Antibody Fv variants against a bacterial ACT domain-containing protein

Target sequence: MTRALRFSRVPGSFAISRLAAHAAVPEWALRGLFFSVTSTGEELSIVCAGAQVPAEIVHENGWACLKLHGPFPFSETGILASFVRPLSERAIPIFAVSTFDTDYVLVKEEWVEKAVQALREAGHEEAQGQNP

Starting heavy chain (HC) and light chain (LC), each numbered sequentially: VH: QVQLVQSGAEVKKPGSSVKVSCEASGVSIDDYYFSWVRQAPGQGLEWMGGIFVEYDKTNYAQKFQGRVTITADGLTSTVYMELSRLRSEDTAVYFCARLEEPTSESGSIKIIWGQGTMVTVSA VL: DIQMTQSPSSLSASVGDRVTITCRASQSISFGLNWYQQKPGKAPSLLIFSADFLQSGVPSRFSGSGSGTDFTLTISSLQPEDFATYYCQQDYELPLTFGQGTKVEIK

This is the structural model for those sequences.
Amino acid sequence: MTRALRFSRVPGSFAISRLAAHAAVPEWALRGLFFSVTSTGEELSIVCAGAQVPAEIVHENGWACLKLHGPFPFSETGILASFVRPLSERAIPIFAVSTFDTDYVLVKEEWVEKAVQALREAGHEEAQGQNP
Amino acid sequence: QVQLVQSGAEVKKPGSSVKVSCEASGVSIDDYYFSWVRQAPGQGLEWMGGIFVEYDKTNYAQKFQGRVTITADGLTSTVYMELSRLRSEDTAVYFCARLEEPTSESGSIKIIWGQGTMVTVSA
Amino acid sequence: DIQMTQSPSSLSASVGDRVTITCRASQSISFGLNWYQQKPGKAPSLLIFSADFLQSGVPSRFSGSGSGTDFTLTISSLQPEDFATYYCQQDYELPLTFGQGTKVEIK
Repeated sequence: MTRALRFSRVPGSFAISRLAAHAAVPEWALRGLFFSVTSTGEELSIVCAGAQVPAEIVHENGWACLKLHGPFPFSETGILASFVRPLSERAIPIFAVSTFDTDYVLVKEEWVEKAVQALREAGHEEAQGQNP
Repeated sequence: QVQLVQSGAEVKKPGSSVKVSCEASGVSIDDYYFSWVRQAPGQGLEWMGGIFVEYDKTNYAQKFQGRVTITADGLTSTVYMELSRLRSEDTAVYFCARLEEPTSESGSIKIIWGQGTMVTVSA
Repeated sequence: DIQMTQSPSSLSASVGDRVTITCRASQSISFGLNWYQQKPGKAPSLLIFSADFLQSGVPSRFSGSGSGTDFTLTISSLQPEDFATYYCQQDYELPLTFGQGTKVEIK
């Protein structure tokens, strides 16, 4: 059973960068309203606006970001799965970032219109300009 | 702190090659981008190329494409730059540099430079 | 390639003066602009990265500003050790490119 989810586009073009596991979080990663930093024992992974990433840094540009409208209680299952399943069925690659309140799903910019259409056909609603 | 120590000055004839080494003391080089930058006497700085050692990913400025080769040896923590078919215009100080991403909290330095290697090309 | 144009090419200034050096990129480079100081016979030394962030250990009299195509390095009160050549450099895209340099001399 898939509940209808609301989502919106986060303004901007994003990049996904890889730095060494022991690297300090760079100042350029922290500019703007949306960024995500994940540190593991194997890498430092960064999502931020692509124009900020120095050219020498290993990164993939050209990602659009879709924000699910939460909050969702942790007890509610299947939220991210129901959102990304239509994308997977269309072979659209994604990169997902989860937060306390919700999920964000990044798709390559060349795929974003197809992704939004797939989400609408699955019953999800795109909100216009109303999301922080 | 990390130091980059380059090989000594060289005098070369036109048409030959030079290979400059850059040894990173006390650290692994695998997770870092290294650049090579040269400076002809009395002139500005010119980026030649670089390498991200972990992925063996090299980038070269178009001007040097086909003449420059940048390599690394993780066992000796050393990065190399080889420039072939030398001309008198290649007379310059050659610098290696390692990038690191500093924060105000870490006190780390975004870029660490070697001391430079003078290469003189003369008949 | 992105061309970086510095102005002026050289300047003379006295200890205590405010010095301003500008750098213009041939296309937008967002905040991808670094400033270096170089003294004769030495490797360049980073002053400012990402347009306006001061490198650790650099005196607060140095500051950077700008984004897009127009950038400025300011030395608020010139000191004897600041007589050097200054370079801007973009790291927005490869190949990395430098401005031609600005020589700051005692007068």

All structures and binding effects here are model predictions, and experiments might show otherwise. Binder residues are marked HC or LC, and unmarked residues are the target's.

Mutating LC leucine 94 to phenylalanine, in CDR-L3, is expected to enhance affinity greatly. The leucine touches Ala55, while the larger ring also reaches Glu56, probably covering this target loop more fully. HC Phe52 gains contact with Glu56 too, although HC Asp31 loses its salt bridge to Arg18. This variant becomes the parent.

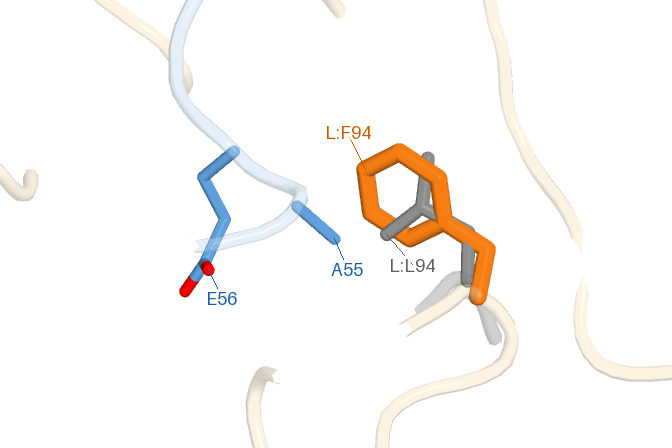
LC leucine 94 to phenylalanine beside Ala55 and Glu56, with the old side chain gray, the new one orange and target residues blue. Each close-up shows one of several predicted models, with close polar atoms joined by dashes; the description keeps to bonds found in a majority of the models.

Together, HC tyrosine 33 to glutamate and LC serine 50 to aspartate are predicted to be very harmful. In the parent, HC Tyr33 rests against Glu56 and LC Ser50 makes a backbone hydrogen bond with Arg31. The variant cannot be placed reliably. Replacing a ring with an acid beside Glu56 could cause repulsion, but either mutation may be responsible.

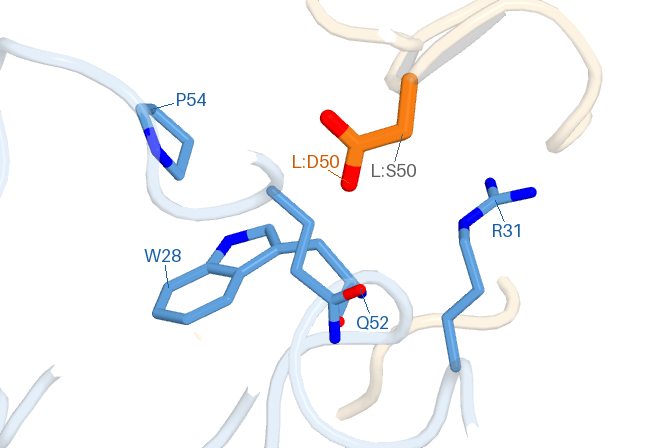
LC serine 50 to aspartate, overlaid on the parent's pose, with Trp28, Arg31 and Pro54.

Combining LC phenylalanine 53 to glycine with LC tyrosine 92 to tryptophan is expected to reduce affinity sharply. The original rings lie against Glu27 and Arg31, and against Ala51, respectively. Glycine removes the first surface and tryptophan may crowd the second, though no dependable pose emerges to check this.

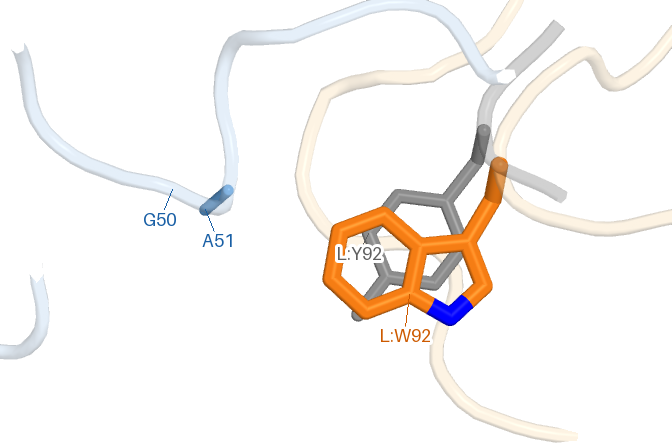
LC tyrosine 92 to tryptophan near Gly50 and Ala51.

HC serine 108 to alanine with LC serine 50 to threonine is predicted to be harmful. HC position 108 has no lasting target contact in either form. LC Thr50 loses the backbone hydrogen bond and only grazes Arg31, so its branched side chain is the likelier, though unproven, cause.

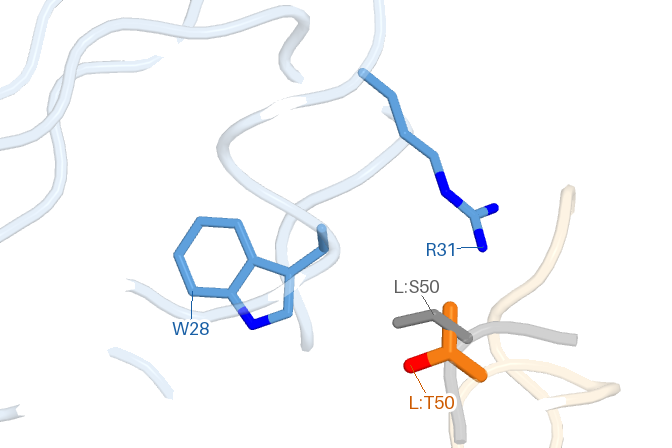
LC serine 50 to threonine beside Trp28 and Arg31.

A large drop in affinity is expected from HC tyrosine 33 to isoleucine plus HC phenylalanine 52 to leucine. Between them, the parent's rings cover Glu56, Ile57 and Val58. The variant's placement is uncertain, but smaller aliphatic groups may be poor substitutes for flat aromatic faces along this loop.

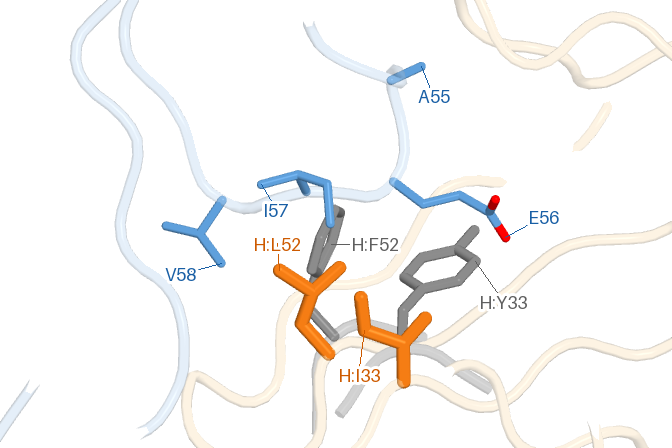
HC tyrosine 33 to isoleucine and phenylalanine 52 to leucine, with the loop from Ala55 to Val58.

The pairing of HC glutamate 100 to tryptophan and LC leucine 96 to histidine is expected to reduce affinity. The tryptophan merely brushes Ala20, where the glutamate had no stable contact. LC His96 keeps the leucine's contact with Glu56 and adds a hydrogen bond. However, HC Phe52 loses Glu56, HC Pro102 loses Ala24 and LC Phe49 loses Glu27, which may outweigh the polar gain.

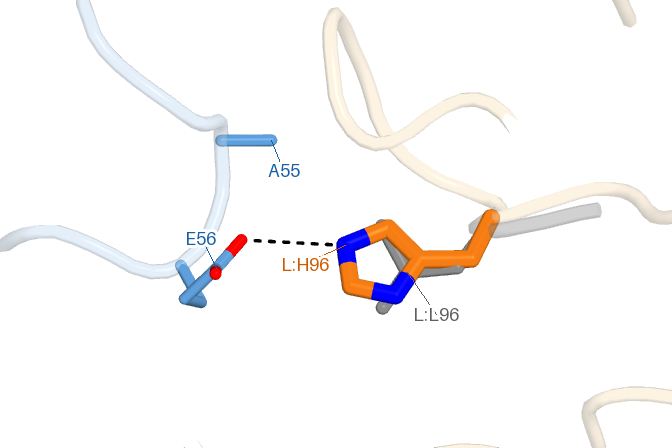
LC leucine 96 to histidine beside Ala55 and Glu56.

HC aspartate 31 to glutamate with LC serine 30 to glycine is predicted to be harmless. The longer acid has less contact with Ala20, and glycine gives up the serine's contact with Ala51. New hydrogen bonds, from HC Glu101 to the Ala20 backbone and from LC Ser50 to Arg31, may compensate. With no net gain, the parent stays.

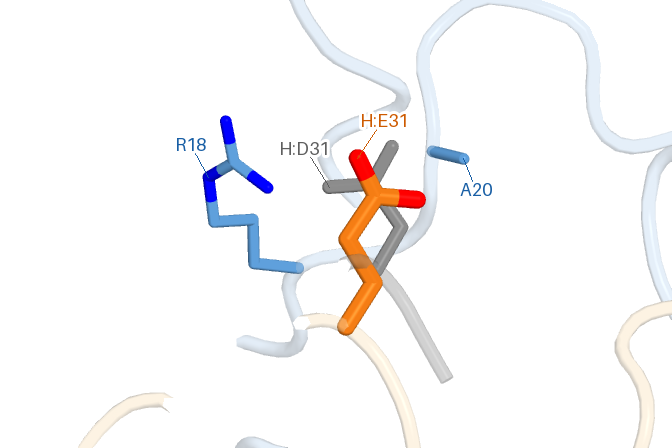
HC aspartate 31 to glutamate near Arg18 and Ala20.

Little change in affinity is expected from HC serine 106 to arginine plus LC serine 50 to asparagine. HC position 106 trades a faint contact with Ala24 for one with Glu27, forming no salt bridge. LC Asn50 preserves the backbone hydrogen bond with Arg31 and adds another, while LC Phe49 loses Glu27. Neither mutation is kept.

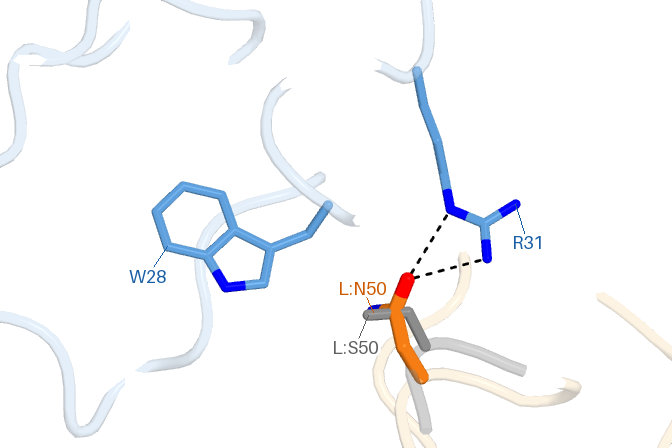
LC serine 50 to asparagine beside Trp28 and Arg31.

On its own, HC serine 106 to aspartate is predicted to be harmless but no help. The faint Ala24 contact disappears, and HC Ile109 settles against Trp28. Tolerance of either charge suggests that this CDR-H3 position contributes little. The parent is unchanged.

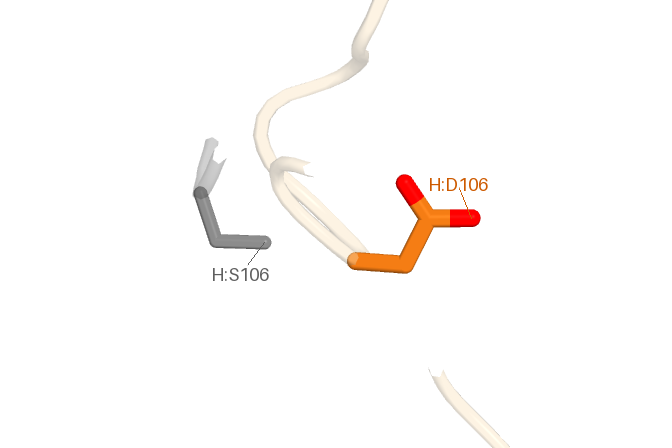
HC serine 106 to aspartate, with the parent overlaid on the variant's pose and no target residue close enough to draw.

LC phenylalanine 53 to tyrosine together with LC leucine 96 to lysine is predicted to be strongly harmful. The parent's residues meet Glu27 and Arg31, and Glu56, respectively, but the variant finds no trustworthy pose. Lysine might seem a good partner for Glu56, yet burying its charge could be costly. The added hydroxyl cannot be cleared of blame either.

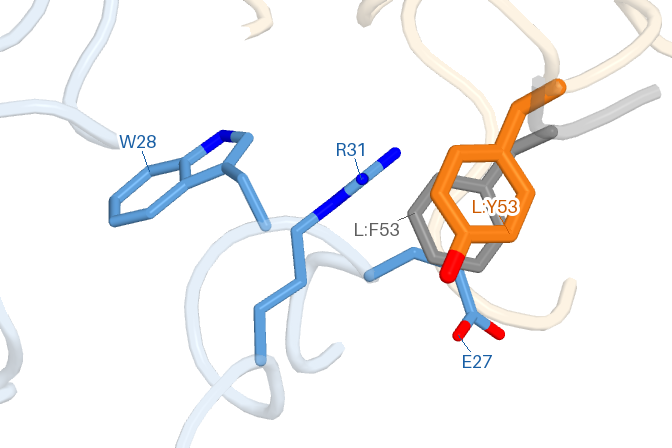
LC phenylalanine 53 to tyrosine near Glu27, Trp28 and Arg31.

With HC phenylalanine 52 to arginine and LC leucine 96 to arginine, expected affinity falls steeply. Both original side chains touch Glu56, and the ring extends to Ile57 and Val58. The new arrangement is unresolved, but bulky cations plausibly suit this patch less well than nonpolar surfaces do.

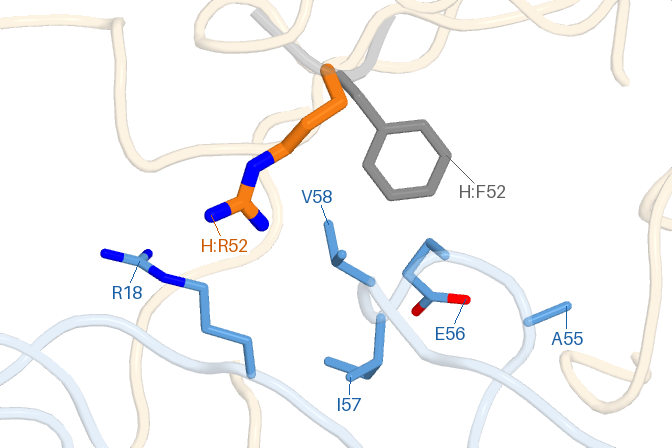
HC phenylalanine 52 to arginine, with Arg18 and the loop from Ala55 to Val58.

HC leucine 99 to phenylalanine and HC isoleucine 109 to threonine, both in CDR-H3, are jointly predicted to be helpful. Where leucine meets only Glu56, phenylalanine spans Pro54, Glu56 and Ile57. Threonine drops a marginal Trp28 contact, and HC Glu101 gains contact with Leu19 and Ile57. The broader ring is the likely contributor, though it is not tested alone. Both mutations enter the parent.

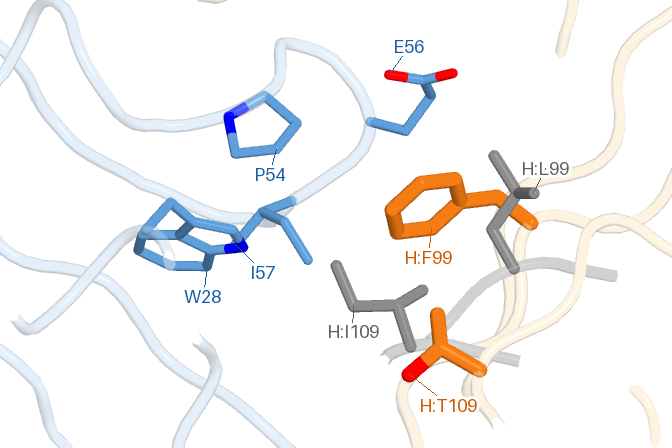
HC leucine 99 to phenylalanine and isoleucine 109 to threonine, with Trp28, Pro54, Glu56 and Ile57.

Adding HC glutamate 101 to glutamine and HC serine 108 to threonine is expected to enhance affinity. Glutamine retains the Leu19 contact and shifts from Ile57 to Pro26, while HC position 108 still makes no persistent contact. A neutral amide may sit more comfortably than an acid among these nonpolar residues, although the pair's effects are not separated. Both are carried forward.

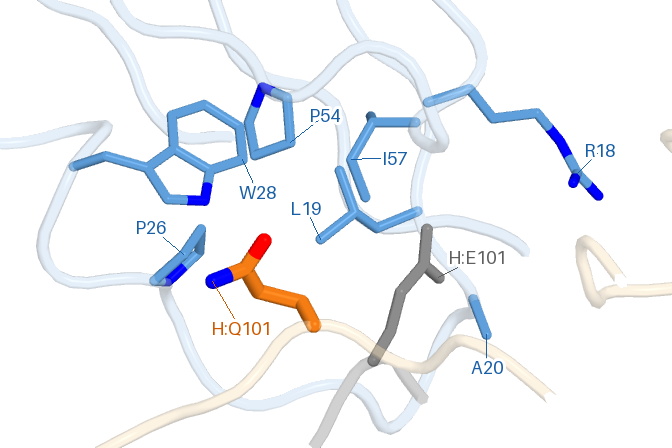
HC glutamate 101 to glutamine among Leu19, Pro26 and Ile57.

HC aspartate 31 to glutamate with LC aspartate 91 to histidine leaves predicted affinity about the same. The parent's HC Asp31 has regained its salt bridge to Arg18, which glutamate exchanges for contact with Ala20. LC His91 removes a negative charge near Glu56 while keeping the Pro54 contact and the backbone-to-backbone hydrogen bond with Ala55. The pair is not adopted.

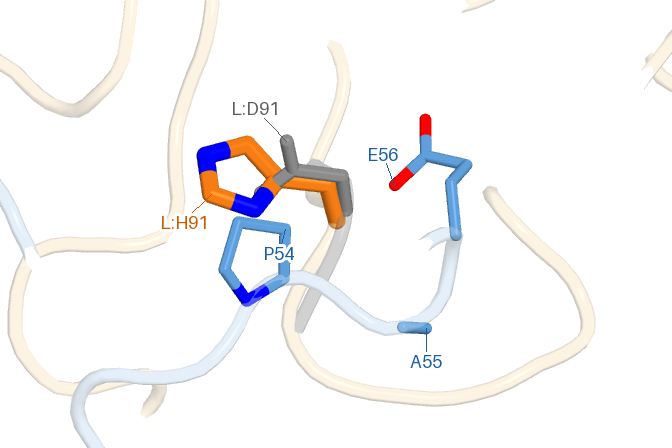
LC aspartate 91 to histidine beside Pro54, Ala55 and Glu56.

Alone, LC aspartate 91 to histidine is predicted to be harmless, without a clear benefit. The Pro54 and Ala55 interactions persist, HC Gln101 hydrogen bonds to the Ala20 backbone, and HC Pro102 meets Pro26. Removing the like charge near Glu56 apparently matters little, so a lost salt bridge is unlikely to have masked a gain in the previous variant. The parent stands.

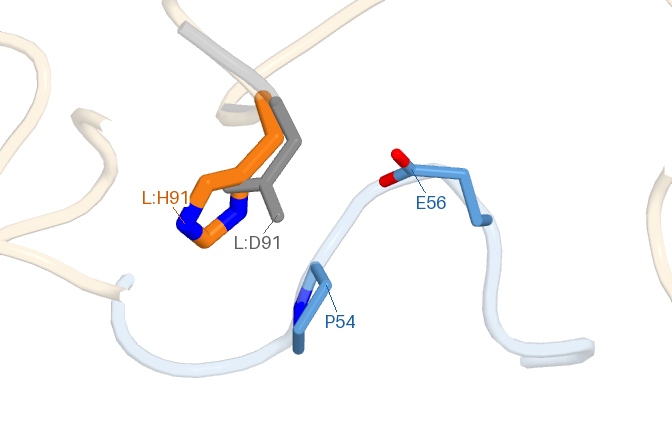
LC aspartate 91 to histidine with Pro54 and Glu56.

The best design carries LC Phe94 and HC Phe99, Gln101, Thr108 and Thr109. Its modelled interface is confident, and it is expected to bind far better than the starting antibody.

Final sequences: VH: QVQLVQSGAEVKKPGSSVKVSCEASGVSIDDYYFSWVRQAPGQGLEWMGGIFVEYDKTNYAQKFQGRVTITADGLTSTVYMELSRLRSEDTAVYFCARFEQPTSESGTTKIIWGQGTMVTVSA VL: DIQMTQSPSSLSASVGDRVTITCRASQSISFGLNWYQQKPGKAPSLLIFSADFLQSGVPSRFSGSGSGTDFTLTISSLQPEDFATYYCQQDYEFPLTFGQGTKVEIK

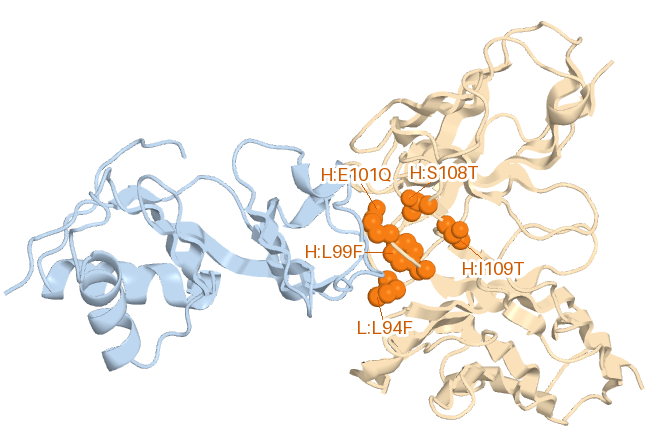
The final complex, with the target pale blue, the binder pale orange and side chains that differ from the start as orange spheres.

Overall, the predictions favor aromatic and nonpolar cover for the target loop from Pro54 to Val58: rings at HC positions 33, 52, 55 and 99 and LC position 94, with leucine at LC position 96. Around Glu27 and Arg31, they favor keeping LC Phe31, Phe49 and Phe53, the LC Asp52 salt bridge, and a serine or asparagine at LC position 50 that preserves the backbone hydrogen bond. Neutral HC Gln101 appears to suit Leu19 and Pro26. HC Asp31 and Glu54 pair with Arg18, HC Ser104 hydrogen bonds to Glu27, and LC Tyr92 covers Ala51. HC positions 31 and 106 and LC position 91 tolerate the changes tried.

The changes to avoid, judging from paired mutations only, are removing the rings at HC positions 33 and 52 or LC position 53, putting threonine at LC position 50, and placing new charged or polar side chains against Glu56 at LC position 96, even ones that seem to complement it.